Client: The target is the RNase III domain of Bacillus cereus ribonuclease 3: FKVFQEKIGITFTDEKLLIQAFTHSSYVNEHRKKPHEDNERLEFLGDAVLELTVSQYLFQKYPTMSEGELTKLRAAIVCEPSLVRFANELSFGSLVLLGKGEEMTGGRERPALLADVFEAFIGALYLDQG

The starting design is an 81-residue minibinder: SPSKIRLILFRAMLKLLAREAGIDPDEADRKLNEKLANGKITDDDADEMIDVYGVVEQLGDDDAEIKRALAARAVDAFMRQ

This is the structural model for those sequences.
Amino acid sequence: FKVFQEKIGITFTDEKLLIQAFTHSSYVNEHRKKPHEDNERLEFLGDAVLELTVSQYLFQKYPTMSEGELTKLRAAIVCEPSLVRFANELSFGSLVLLGKGEEMTGGRERPALLADVFEAFIGALYLDQG
Amino acid sequence: SPSKIRLILFRAMLKLLAREAGIDPDEADRKLNEKLANGKITDDDADEMIDVYGVVEQLGDDDAEIKRALAARAVDAFMRQ
């Protein structure tokens, strides 16, 4: 995780949040004796944070753009295909902690999983740095 | 201060647009890091990248040449500084 933080130019104050963002529920299910939290609650938060951050940006940048046009542009930025592409460009897949079963079924490359991890990362970043 | 979240989005969008344009995404990333280290990133740079990304994402698969041209213009301008 140190190399990743250096590459993106962001250093977490609480690295446990960063690790949690990349911890899939399948990993926790296979390591139940360890005090690991999965990323599902961070994903829940990150969805809202991402929506708000992009909405506020577009609202301020385009004061004359209609609500319908703002909604279309936001959707293009935060839709699942975009989030998957963002995760891939930032090499998120290699950082995910997966259970062995999920790994063997290709979970590390699964679009829905990668989109969820991206949102969980945004949630963690928000909690750590605002 | 500019959100770290916006920096993440900007970096991802820059690399995706570079890939669309046939420009090495890692070279674009290195240029971004150089500009960040020198304090040369402007709000206009970020705004242009987000705008072009949004337009490209709204275009369909049949508009591939237009998508490439838009991406190339934005990334080439960013790289030229």
């Amino acid at each position: 995780f140190k190399v990743f933080q250096e590459k993106i130019g962001i250093t977490f104050t609480d690295e446990k949040l960063l690790i949690q963002a990349f911890t899939h529920s399948s990993y926790v299910n296979e390591h139940r004796k360890k005090p690991h939290e999965d990323n599902e609650r961070l994903e829940f938060l990150g969805d809202a944070v991402l929506e708000l951050t992009v909405s506020q940006y577009l609202f301020q940048k385009y004061p004359t753009m209609s609500e319908g046009e703002l909604t279309k542009l936001r959707a293009a930025i935060v839709c699942e295909p975009s989030l998957v592409r963002f995760a891939n460009e930032l090499s998120f897949g290699s950082l995910v902690l997966l259970g062995k079963g999920e790994e063997m079924t290709g979970g590390r490359e699964r679009p829905a999983l990668l989109a969820d991890v991206f949102e969980a990362f945004i949630g963690a970043l928000y909690l750590d740095q605002g | 201060s500019p959100s770290k979240i916006r920096l993440i989005l900007f970096r991802a969008m820059l690399k995706l647009l570079a890939r669309e344009a046939g420009i090495d995404p890692d070279e674009a990333d290195r240029k971004l890091n150089e500009k960040l280290a020198n304090g040369k990133i402007t709000d206009d740079d970020a705004d242009e990248m987000i705008d072009v990304y949004g337009v490209v994402e709204q275009l369909g698969d049949d508009d591939a040449e237009i998508k490439r041209a838009l991406a190339a213009r934005a990334v080439d301008a960013f790289m030229r500084q």

How does it sit?

Consultant: Every structure and binding change here is a computed prediction, not an observation. The binder's first helix lays Ile5, Ile8, Leu9, Ala12 and Met13 across a hydrophobic target surface that includes Phe86, Phe118 and Leu125. From its third helix, Ile50 meets target Tyr57, and Tyr53 hydrogen-bonds to target Ser82. Binder Arg19, Asp47 and Glu57 form salt bridges with target Glu89, Lys61 and Arg85, respectively.

Client: What do the binder swaps Arg11Glu and Ile50Leu do to binding?

Consultant: Predicted binding weakens slightly, so the start remains the incumbent, our best so far. Binder Leu50 adds contact with target Ile77, but Glu11 loses arginine's packing and backbone hydrogen bond with target Ile8. That loss may outweigh the gain.

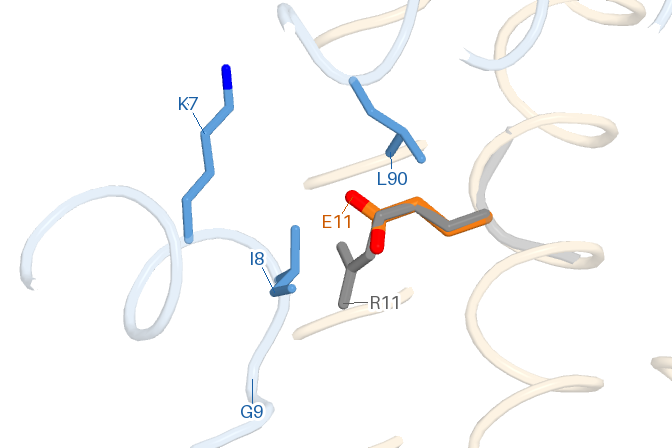
Arg11Glu near target Ile8 and Leu90, with the old side chain gray, the new one orange and target residues blue. These views use one predicted model apiece and draw its polar contacts as dashes; the text goes by what most predictions agree on, which may be fewer bonds.

Client: Rank Leu16Met with Gln58Met against the incumbent.

Consultant: They look equivalent in the model, so the incumbent stays. Binder Met16 loses leucine's contact with target Phe86, while Met58 settles against target Lys72, possibly an even trade.

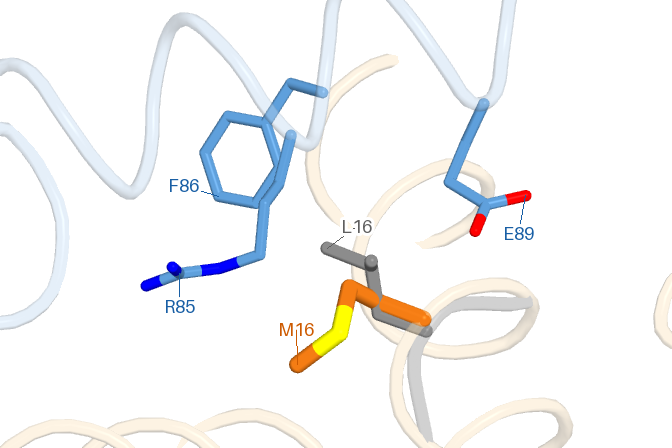
Leu16Met beside target Arg85, Phe86 and Glu89.

Client: True or false: Lys4Leu with Tyr53Phe would favor binding.

Consultant: False; predicted binding is about the same, and neither is kept. Binder Leu4 adds contact with target Gln129. Phe53 retains the ring's packing but loses the hydrogen bond to target Ser82, suggesting the hydroxyl is dispensable.

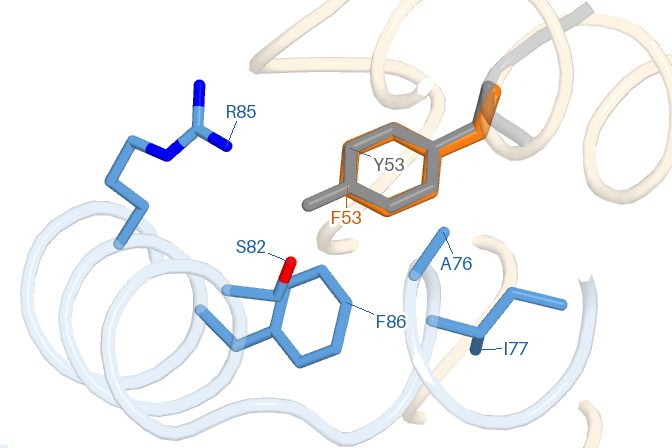
Tyr53Phe among target Ile77, Ser82 and Phe86.

Client: Would Arg19His, Asp51Tyr and Tyr53Leu make the binder better?

Consultant: Probably not; the design is predicted to be worse and is dropped. His19 loses the salt bridge to target Glu89, Tyr51 the hydrogen bond to target Tyr62, and Leu53 the contact with target Ser82. Any of these could contribute.

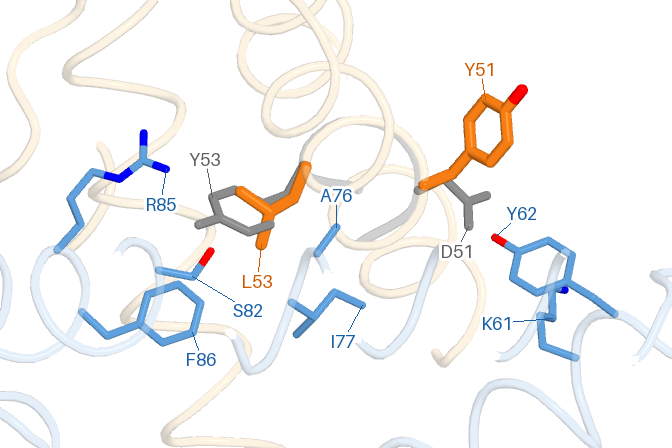
Tyr53Leu and Asp51Tyr with target Tyr62, Ile77, Ser82 and Phe86.

Client: Suppose someone swaps in Ile5Leu and Ile50Gly. An upgrade?

Consultant: No, a large predicted downgrade. Binder Leu5 keeps target Ile122 and Leu125 but lets go of Thr53 and Tyr126. Gly50 has no side chain to lay against target Tyr57, and binder Tyr53 loses some packing too. Loosening both helices at once probably explains the drop.

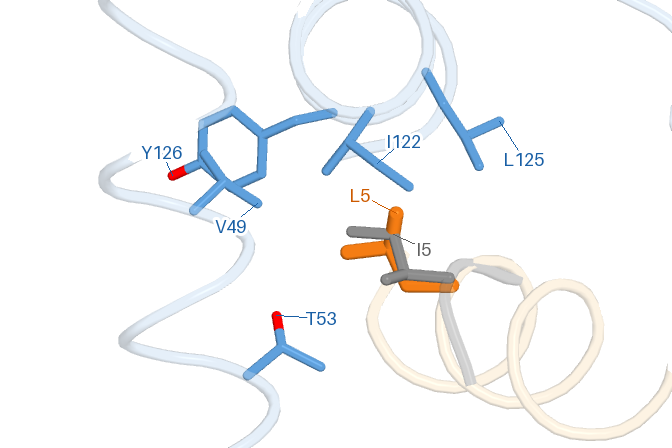
Ile5Leu among target Thr53, Ile122, Leu125 and Tyr126.

Client: Give me a call on Ile8Val with Asp51Gly: keep, cut or indifferent?

Consultant: Keep; predicted binding improves, making this the incumbent. Binder Val8 holds target Phe118 and Phe121 while releasing target Ile8 and Ile10, and Gly51 gives up the hydrogen bond to target Tyr62. Binder Glu48 and Gln58 pick up target Lys61 and Leu73, but with so much lost, the contacts don't clearly explain the gain.

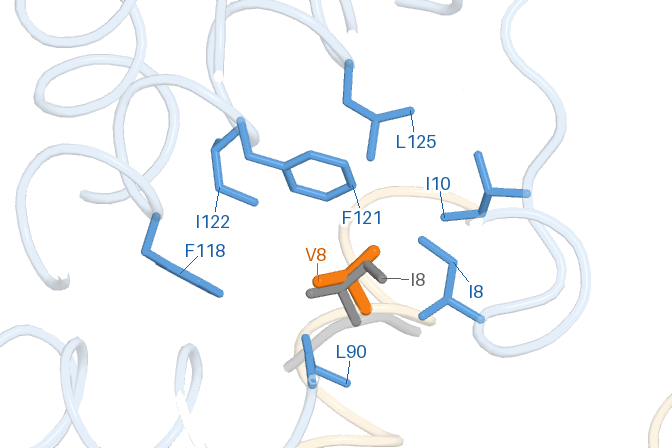
Binder Ile8Val near target Ile8, Ile10, Phe118 and Phe121.

Client: What follows from Arg6Gln with Met49Ile?

Consultant: Predicted binding becomes slightly stronger, and both carry forward. Binder position 6 only grazes the target either way, and 49 makes no lasting contact. The benefit may be indirect: binder Ile5 regains target Thr53, and Asp47 its hydrogen bond to target Tyr57. Binder Asp43 also replaces Glu48 in pairing with target Lys61.

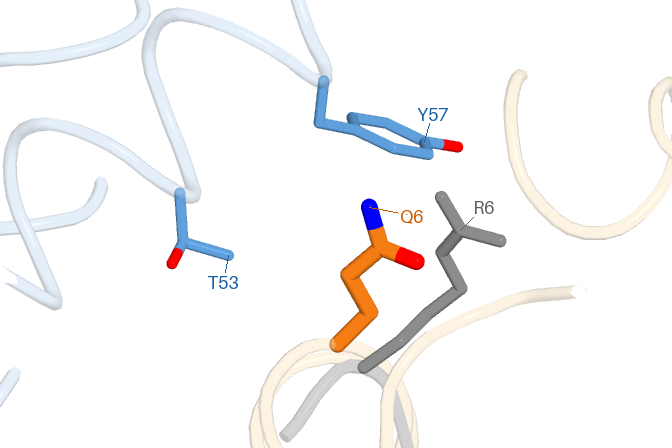
Arg6Gln beside target Thr53 and Tyr57.

Client: Which binds more strongly, the incumbent or a design with Gln6Ser and Arg11Glu?

Consultant: The incumbent, by prediction. Binder position 6 stays marginal, while Glu11 loses arginine's packing against target Ile8, and neighboring binder Ala12 slips off target Leu90. Glutamate may be too short to cover that patch, though it again comes with another swap.

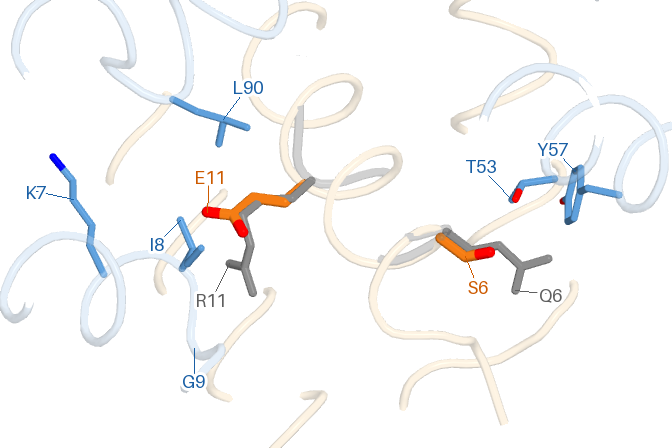
Arg11Glu and Gln6Ser with target Ile8, Thr53, Tyr57 and Leu90.

Client: True or false: Arg19Gln, Ala46Val and Gly54Ile would favor binding.

Consultant: False; computed binding hardly moves, so the incumbent stands. Binder Ile54 reaches target Ile77, but binder Tyr53 loses that same contact. Gln19 forfeits the salt bridge to target Glu89, and Val46 only brushes target Tyr57. The added bulk seems merely to redistribute contacts.

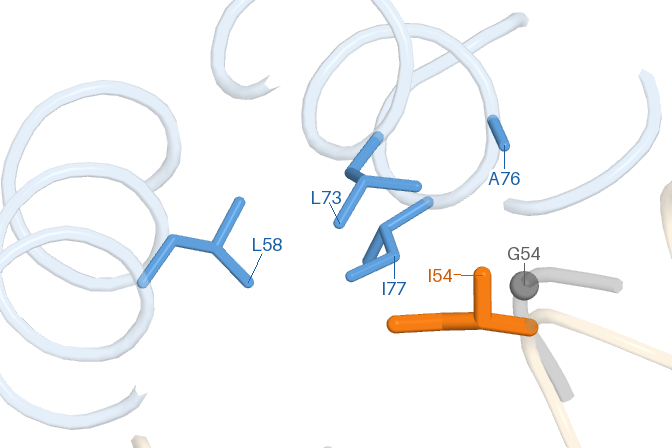
Gly54Ile near target Leu73, Ala76 and Ile77.

Client: Would Arg11Thr with Lys15Gln improve the binder?

Consultant: Probably not; it looks worse in the model. The long arginine and lysine lie against target Ile8 and Glu89, respectively, whereas their replacements scarcely reach the target. Losing positive charge near target Glu89 may also hurt.

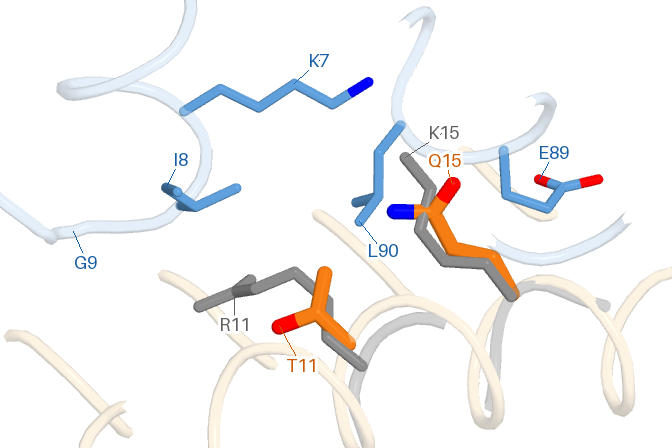
Arg11Thr and Lys15Gln near target Lys7, Ile8, Glu89 and Leu90.

Client: Would swapping in Gln6Asn and Asp43Tyr be an upgrade?

Consultant: No, the prediction is more of a wash, and neither stays. Binder Asn6 remains peripheral, and Tyr43 replaces a salt bridge to target Lys61 with packing against it. That particular charge pair appears optional.

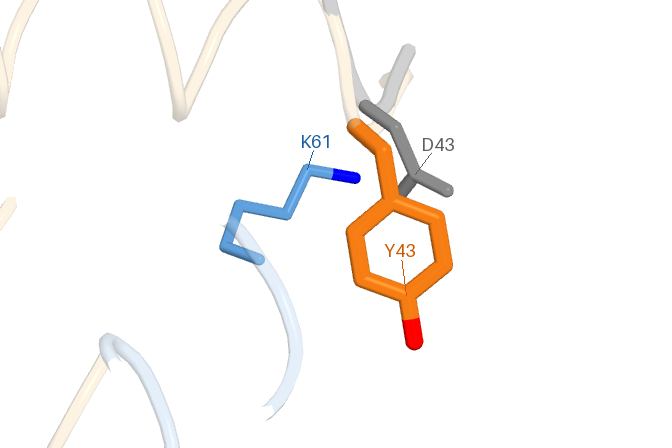
Asp43Tyr beside target Lys61.

Client: Your call on Arg11Ile, Ala12Tyr and Tyr53His?

Consultant: Cut; predicted binding is far worse. The binder has no reliable placement, so there are no new contacts to read. In the incumbent, Ala12 nestles against target Phe86 and Leu90, where tyrosine might not fit. But binder Arg11 and Tyr53 also touch the target, so no single swap can be blamed.

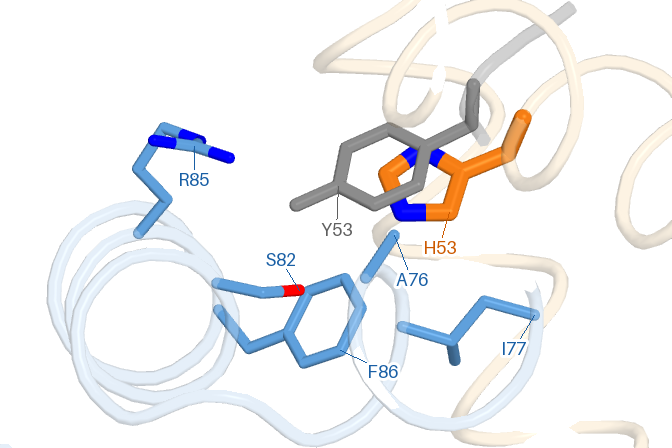
Tyr53His with target Ile77, Ser82 and Phe86.

Client: What consequence do Leu16Val, Ile50Met and Ile66Thr have?

Consultant: Binding is predicted to strengthen, and this design becomes the incumbent. Flexible Met50 spans target Tyr57 and Ile77, where isoleucine meets only Tyr57. Smaller Val16 keeps target Arg85 and Phe86 but leaves Glu89, which gains contacts with binder Lys15 and Arg19. Binder Thr66 has no stable target contact. Either interface swap could help, although the earlier Leu50 design shows that reaching target Ile77 guarantees nothing.

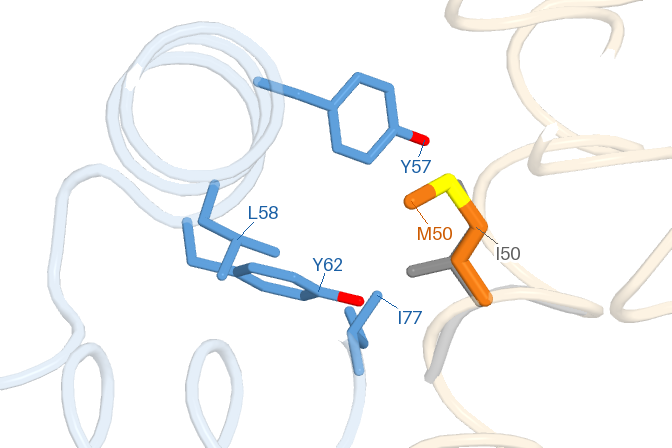
Ile50Met among target Tyr57, Leu58, Tyr62 and Ile77.

Client: Rank Val16Ile with Arg80Ala against the incumbent.

Consultant: The incumbent is expected to bind more strongly. Binder Ile16 reaches target Glu89, while binder Arg19 loses its packing there and Met13 loses target Ile77. Extra bulk may disturb those neighbors, though Arg80Ala, away from the interface, could matter indirectly.

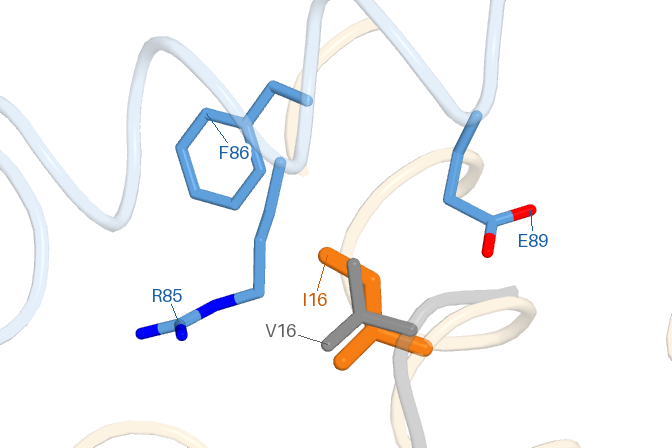
Val16Ile beside target Arg85, Phe86 and Glu89.

Client: True or false: Asp43Gln with Glu48Gln would favor binding.

Consultant: False; modelled binding is essentially unaffected. Neither acid holds a steady target contact in this incumbent, so there seems little to lose, and Gln43's new contact with target Lys61 brings no evident benefit.

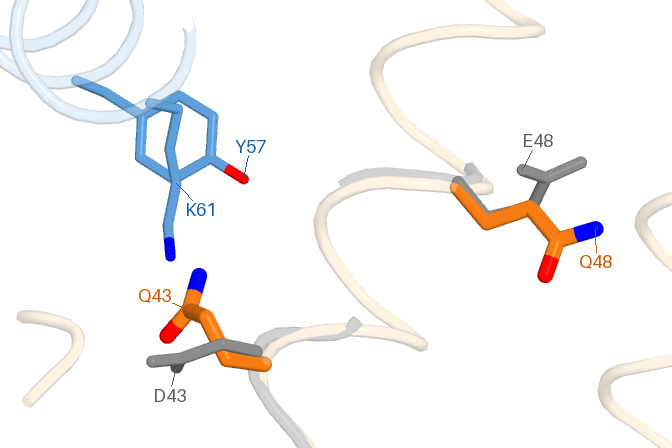
Asp43Gln and Glu48Gln with target Tyr57 and Lys61.

Client: Which design is best overall?

Consultant: The one carrying Arg6Gln, Ile8Val, Leu16Val, Met49Ile, Ile50Met, Asp51Gly and Ile66Thr: SPSKIQLVLFRAMLKVLAREAGIDPDEADRKLNEKLANGKITDDDADEIMGVYGVVEQLGDDDAETKRALAARAVDAFMRQ

It is predicted to bind far better than the start, with a confidently modelled interface.

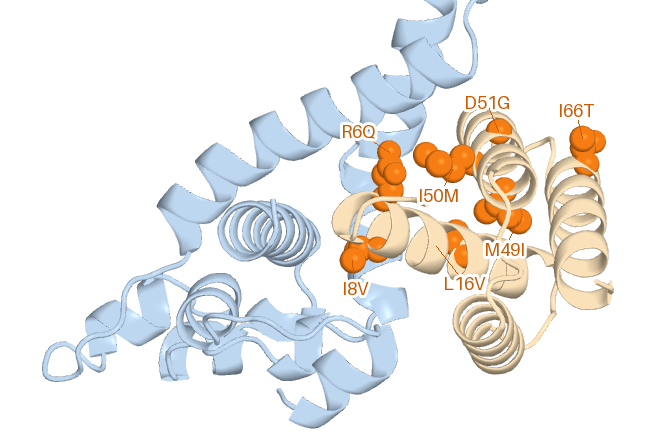
The final complex, with the target pale blue, the binder pale orange and side chains that differ from the start as orange spheres.

Client: What does this target want from a binder?

Consultant: The predictions favor a hydrophobic face on the first helix: Ile5 against target Thr53, Ile122, Leu125 and Tyr126, then Val8, Leu9, Ala12, Met13 and a compact Val16 over the patch around target Phe118, Phe121 and Phe86. Alongside, they favor long, positive side chains, with Arg11 at target Ile8, and Lys15 and Arg19 at target Glu89.

On the third helix, they favor Met50 spanning target Tyr57 and Ile77, and tyrosine or phenylalanine at 53. Binder Asp47 hydrogen-bonds to target Tyr57, and Glu57 pairs with target Arg85.

Because the swaps come in groups, each preference is an inference. Still, the predictions argue against replacing binder Arg11, and most strongly against designs that strip packing from positions 5 and 50 together, or put a bulky ring at 12 while also changing 11 and 53.